# A minibinder against a tail fiber assembly protein

The binder covers a surface of an Enterobacteriaceae tail fiber assembly protein where short strands and loops meet one side of a helix. The surface mixes acidic side chains with proline, tyrosine and small residues, and the 71-residue binder lays two helices across it. All structures and binding effects here are computed, and none has been measured.

Target sequence: MLQAPTKLVMQSAALADFNSWEYVPDHRGEIVYNTETGESKEITAPGDYPENTTTIAPLTPYDEWDGEKWVTDTEAQHSAAVGAAEAQRQSLIDTAMASISLIQLKLQAGRNLTQAETARLNAALDYIDAVTATDTSTAPDVIWPELPEA

Starting binder: SEELSEEERERAQAAALRKFKRFAFAARNDPEEFAGVVESYRKKAEAWGNYELLEEFEEFAARLEEERERQ

Predicted structure:
């Protein structure tokens, strides 16, 4: 069973007694990760791995390289989860407001609402109150109120 | 002292910008995690009252969103 040969690259180097060739690693096609930014790139040239890179992928967006491994910044991870929950809370509120936009227009035009429309308005307002009061400190394990049915 | 607090604050803000760029870049293809990173750092800039930093966060986030949408 034959393995693919290591690619050979002639390099300009201090010469010995004859034509000087040296074997260098061929990592082309491999993905490496910048230890300062986490950014990946594919290696396109023969030679040693670039400085400040690792072949070990970060596990989460919140990983920081400590010189040997990726370590998750758990406080940043939790803060980001809370931020995502707060963004979701606002999105739910905006959606609920949009769902009663025709009712708002009717009120602005001075029209009376039907009993069904009044019930729907109050249900949406109760929902918005419940969403607003939802505790996001338990992110990502937040349980959102369900949107009321008509 | 007031000078030490200001220098420490400036270092913390510079570190936050570096971390933000890195964490936002890492999360750029996951809209929910990306939004979380952006919101958590928005809160930090607002707590510091540093609206120039907030603008830098938002500009960088916008560039990442534009790049993602082109793909």
């Amino acid at each position: 069973m034959l393995q693919a040969p290591t690619k050979l690259v002639m390099q300009s180097a201090a010469l010995a007694d004859f034509n000087s060739w040296e074997y260098v690693p061929d990592h082309r096609g491999e993905i490496v990760y910048n230890t300062e930014t986490g950014e990946s790139k594919e290696i396109t040239a023969p030679g040693d791995y670039p400085e400040n890179t690792t072949t070990i992928a970060p596990l989460t967006p919140y990983d920081e390289w400590d010189g040997e491994k990726w370590v998750t910044d758990t406080e940043a991870q939790h803060s980001a989860a809370v931020g995502a929950a707060e963004a979701q809370r606002q999105s739910l509120i905006d959606t609920a407001m949009a769902s009663i936009s025709l009712i708002q227009l009717k009120l602005q035009a001075g029209r009376n609402l039907t009993q069904a429309e009044t019930a729907r308005l109050n249900a949406a307002l109760d929902y918005i109150d419940a969403v607003t009061a939802t505790d996001t400190s338990t992110a990502p394990d937040v349980i959102w109120p369900e949107l009321p049915e008509a | 002292s007031e000078e030490l607090s200001e220098e420490e604050r400036e270092r913390a803000q510079a570190a936050a910008l570096r971390k933000f760029k890195r964490f936002a870049f890492a999360a750029r293809n996951d809209p929910e995690e990306f939004a979380g990173v952006v919101e958590s750092y928005r809160k930090k800039a607002e707590a510091w009252g540093n609206y120039e930093l907030l603008e830098e966060f938002e500009e960088f986030a916008a560039r990442l969103e534009e790049e993602r949408e082109r793909q």

Each variant is built on the reference, the best design so far, and compared with it.

## Around the target's P61 and Y62

V37->E, in the binder's second helix, has a large negative predicted effect. The valine rests against target Y62, whereas the glutamate variant has no reliable docking position. A likely reason is that a charged group is costly to bury against an aromatic ring, especially on an already acidic surface.

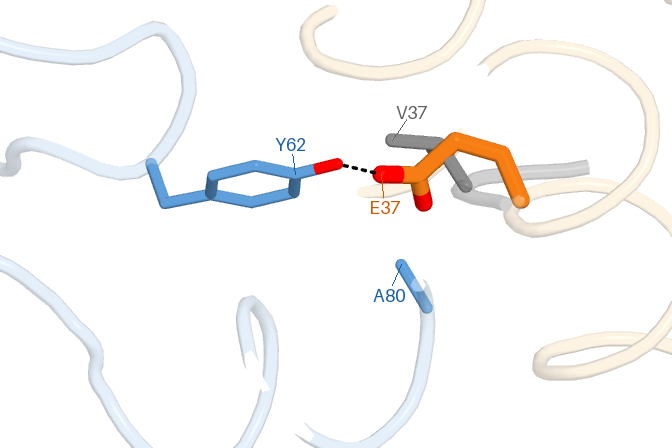
V37->E beside target Y62 and A80, with the old side chain in gray, the new one in orange and target residues in blue. Here and below, any dashes link polar atoms that lie close in one sampled model; a bond that most other predictions lack is treated as absent in the text.

R22->M in the first helix, together with E33->R in the second, comes out far behind in the prediction. In the reference, binder R22 lies against target T37 and hydrogen-bonds to the backbone of D63, while binder E33 touches target P61. The variant cannot be placed with confidence, and the two swaps' contributions cannot be separated.

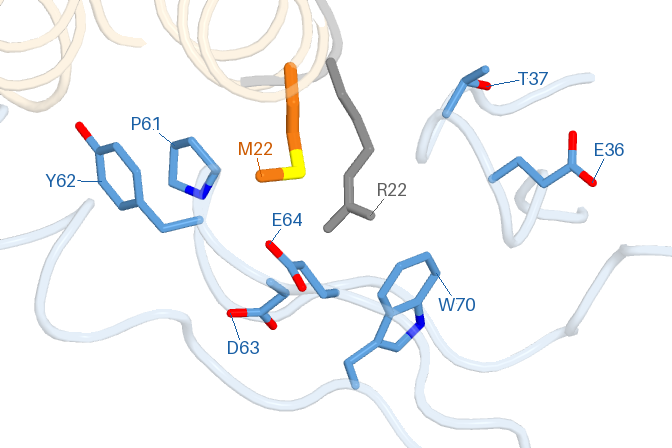
R22->M near target T37, D63 and E64, with the variant laid onto the earlier design's pose.

With A26->R, in the first helix, the predicted effect is positive. Alanine only touches target P61. Arginine keeps that contact and adds hydrogen bonds to the backbone of target E36, T37, P61 and D63. Its long side chain ends in a spread of hydrogen-bond donors, which probably suits the carbonyl oxygens of these neighboring stretches of chain. Binder R22 meanwhile leaves target T37 and D63 for a salt bridge with E64. This variant becomes the reference.

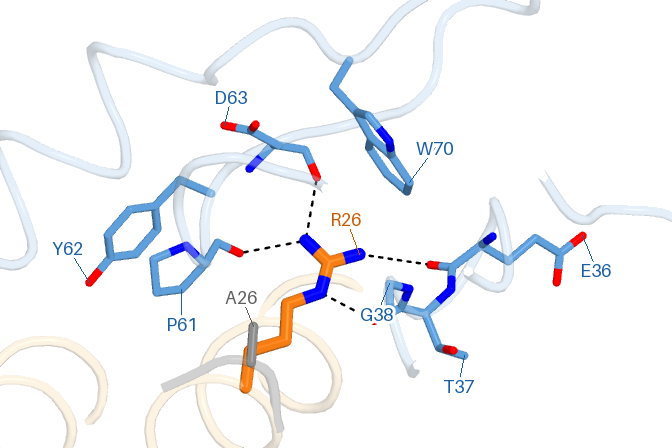
A26->R among target E36, T37, P61 and D63.

F23->Y, also in the first helix, comes out ahead in the prediction. Phenylalanine sits against target Y62 and A76. Tyrosine preserves both contacts, also lies against D73, and hydrogen-bonds to E64 and D73. The added hydroxyl seems to let one residue serve both the nonpolar patch and its acidic rim. Y23 joins R26 in the reference.

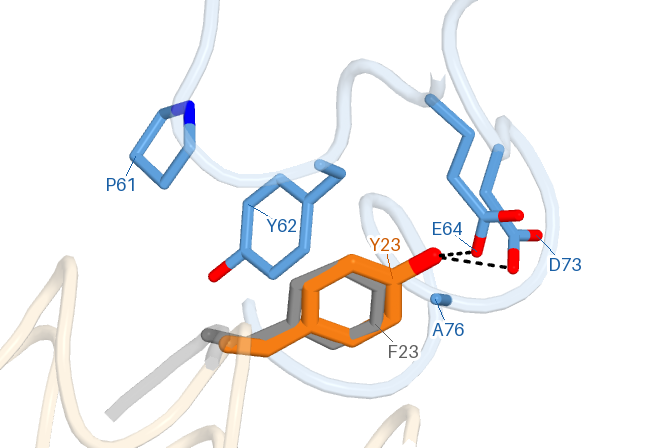
F23->Y with target Y62, E64, D73 and A76.

## The margins of the two helices

The predicted effect of R28->E, in the binder's first helix, is negative. Neither side chain keeps up a contact with the target, but the interface shifts elsewhere. Binder Y23 loses its hydrogen bonds to target E64 and D73 and its packing against D73. Binder E33 gains a backbone hydrogen bond to target Y62, and binder F34 settles against P61 and Y62, apparently without making up the loss. Making the binder more negative near an acidic surface may contribute, though the contacts do not show how the swap causes the shift.

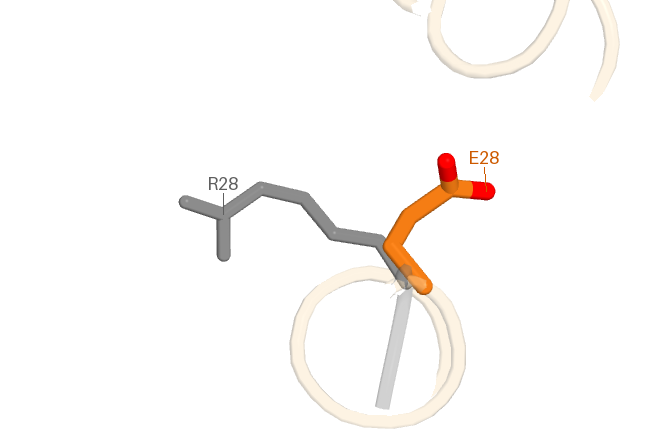
R28->E, with the old binder laid onto the new pose and no target residue close enough to draw.

Y41->L, in the second helix, leaves the prediction essentially level. The tyrosine only grazes target A76, and leucine has no lasting contact, while binder S40 picks up a hydrogen bond to target S79. The large ring appears to add little here, and the reference keeps Y41.

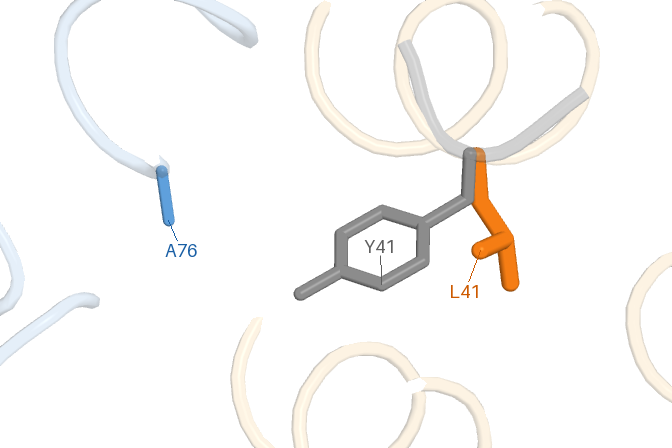
Y41->L near target A76.

## From the target's helix to its loops

Y23->M falls far behind in the prediction. Methionine still reaches target Y62 and A76, but the hydrogen bonds to E64 and D73 and the packing against D73 disappear. Binder R22 regains contact with target T37. The missing hydroxyl may be only part of the explanation: phenylalanine lacks it too and trails tyrosine by less, which suggests that a flat, rigid ring also matters.

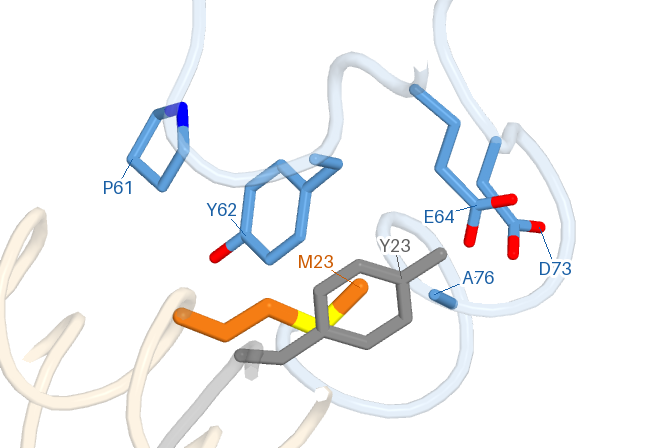
Y23->M with target Y62, E64, D73 and A76.

For S40->V, in the binder's second helix, the predicted effect is strongly negative. Serine sits against target S79, and with valine no dependable bound arrangement emerges. The helices may approach too closely here for a branched side chain, and valine also gives up serine's capacity to hydrogen-bond.

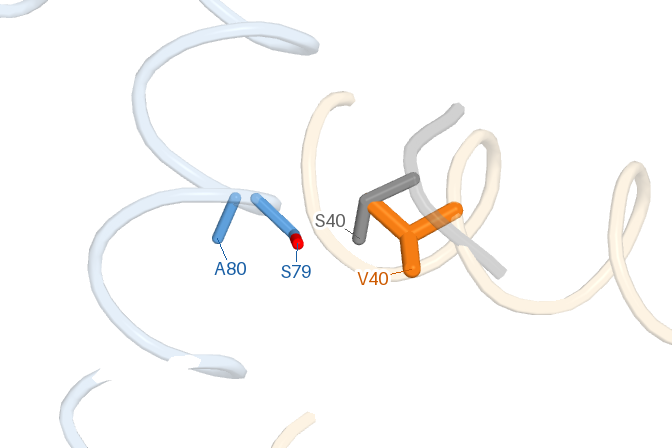
S40->V next to target S79 and A80.

R22->Y also comes out far behind in the prediction. The salt bridge to target E64 is lost, and tyrosine instead lies against T37 and hydrogen-bonds to the backbone of D63. At the same time, binder R26 loses its backbone hydrogen bonds to target T37, P61 and D63. The tyrosine seems to compete for the site R26 uses, so its new contacts come at a neighbor's expense.

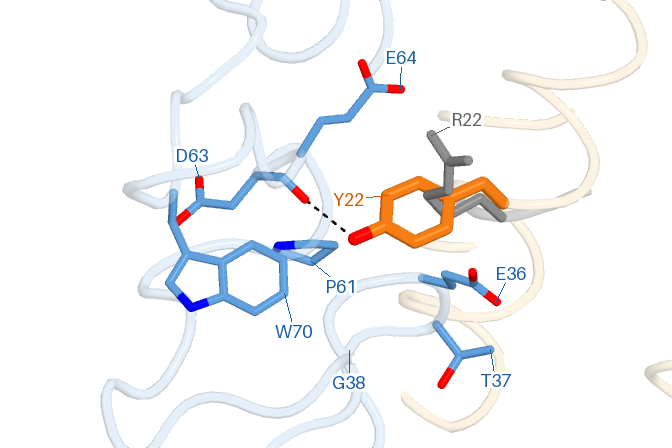
R22->Y among target T37, P61, D63 and E64.

E33->A makes no appreciable difference to the prediction. In this reference, binder E33 lies against target P61 and Y62 and hydrogen-bonds to Y62, and alanine retains none of this. These contacts appear dispensable, perhaps because they barely repay the cost of drawing glutamate out of water. The reference keeps E33.

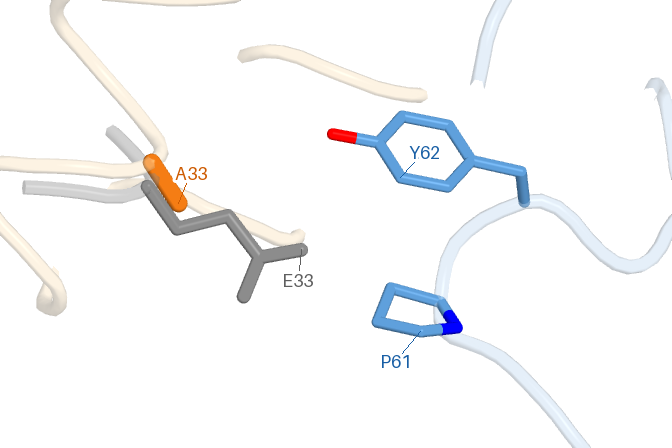
E33->A beside target P61 and Y62.

## Along the target's helix

A35->V and E39->Q, both in the binder's second helix, together have a positive predicted effect. Binder A35 has no regular partner, while valine just brushes target A87. Binder E39 lies against target G83, close to the like charge of E86. Glutamine keeps the G83 contact and removes that charge pairing. Relief of repulsion is a plausible explanation, but neither swap is tested alone, so the gain belongs to the pair. Both enter the reference.

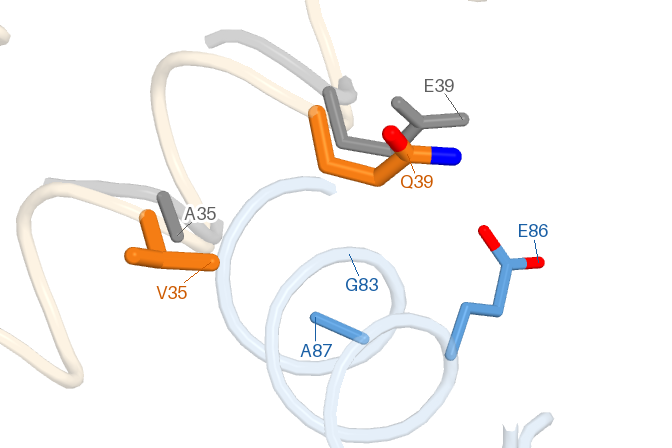
E39->Q and A35->V opposite target G83, E86 and A87.

## The strand and loops around the target's E64

Y23->K has a large negative effect in the prediction. Binder Y23 now lies against target Y62, E64, D73 and A76, with hydrogen bonds to both acids. The lysine variant has no trustworthy placement. A positive charge might look well matched to those acids, but a flexible, charged chain probably cannot replace the ring against Y62 and A76.

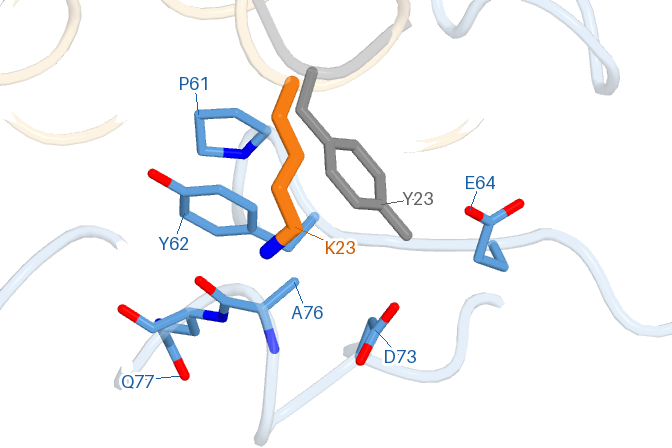
Y23->K near target Y62, E64, D73 and A76, with the variant laid onto the earlier design's pose.

Combining R22->M with R26->P puts the variant far behind in the prediction. Methionine still touches target E64 but lacks R22's salt bridge to it and hydrogen bond to the E36 backbone. Proline loses all of R26's contacts and may also distort the binder's first helix. Packing of binder Y23 against target E64, and of binder E33 against target Y62, goes too. Much of the polar interface is removed at once, so neither swap can be singled out.

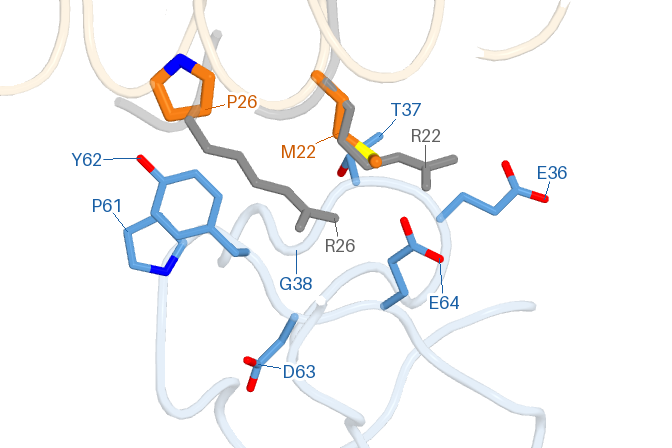
R26->P and R22->M facing target E36, T37, P61, D63 and E64.

## The periphery and the target's D73

With E32->T, in the binder's second helix, the predicted effect is neutral. Both side chains only skim target A84, so the position seems to have little role in the interface. The swap is not carried forward.

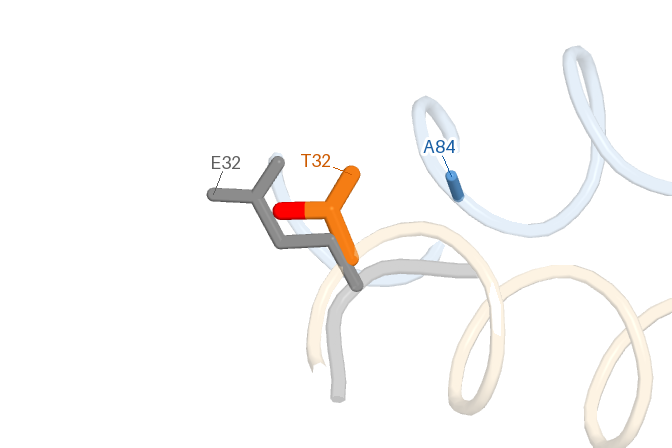
E32->T near target A84.

L4->M, in the loop at the binder's N-terminus, finishes about even in the prediction. Neither residue engages the target consistently, which fits the lack of change, and the reference keeps L4.

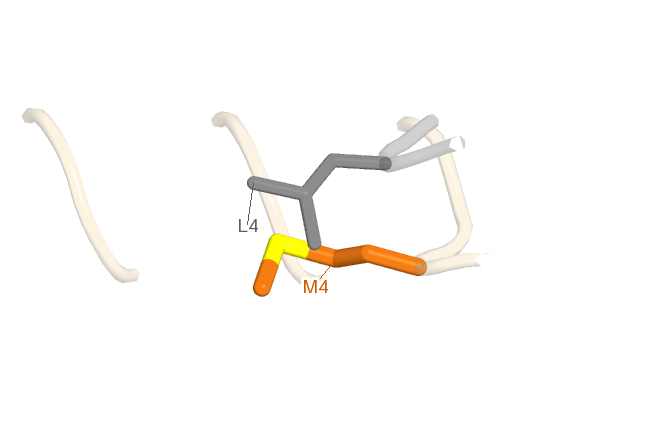
L4->M, with no target residue close enough to draw.

For K19->L in the first helix plus E33->D in the second, the predicted effect is sharply negative. In the reference, binder K19 forms a salt bridge with target D73, and binder E33 contacts target P61 and Y62. The variant has no convincing bound position. Since alanine is tolerated at position 33, the lost salt bridge is a reasonable suspect, but aspartate could cause trouble of its own and neither swap is isolated.

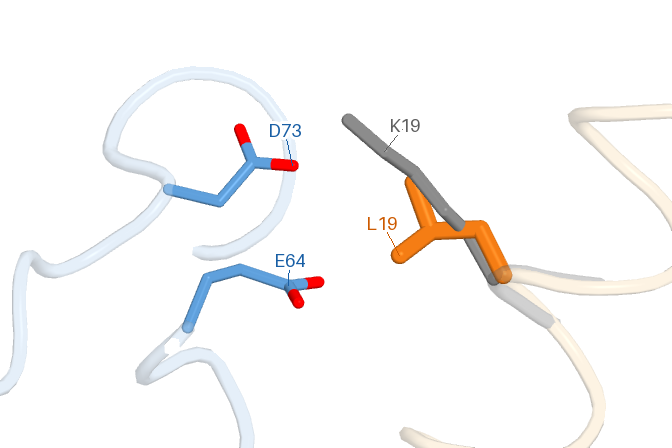
K19->L near target E64 and D73, with the variant laid onto the earlier design's pose.

## What this surface wants

The best design carries F23->Y, A26->R, A35->V and E39->Q. It comes out far ahead of the starting binder in the prediction, and its interface is modelled with confidence.

Final binder: SEELSEEERERAQAAALRKFKRYAFRARNDPEEFVGVVQSYRKKAEAWGNYELLEEFEEFAARLEEERERQ

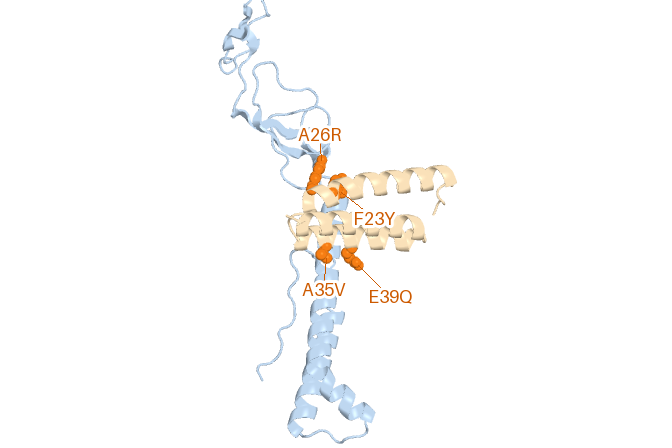
The whole final complex, with the target in pale blue, the binder in pale orange and the side chains that differ from the start as orange spheres.

On the binder's first helix, the predictions favor tyrosine at 23, with its ring against target Y62 and A76 and its hydroxyl toward E64 and D73. They favor arginine at 26, bonding to the target backbone around E36, T37, P61 and D63. Binder R22 and K19 supply positive partners for target E64 and D73, although K19's importance is not tested alone.

On the second helix, they favor nonpolar V37 against target Y62 and small S40 against target S79. Neutral Q39 and V35 are favored as a pair, while binder K43, never varied, forms a salt bridge with target E86. Binder positions 4, 32, 33 and 41 each tolerate the single swap tried.

The predictions argue against methionine or lysine at binder position 23, a ring at 22 that displaces R26, removing both of those arginines, a branched side chain at 40, and glutamate at 37 or 28.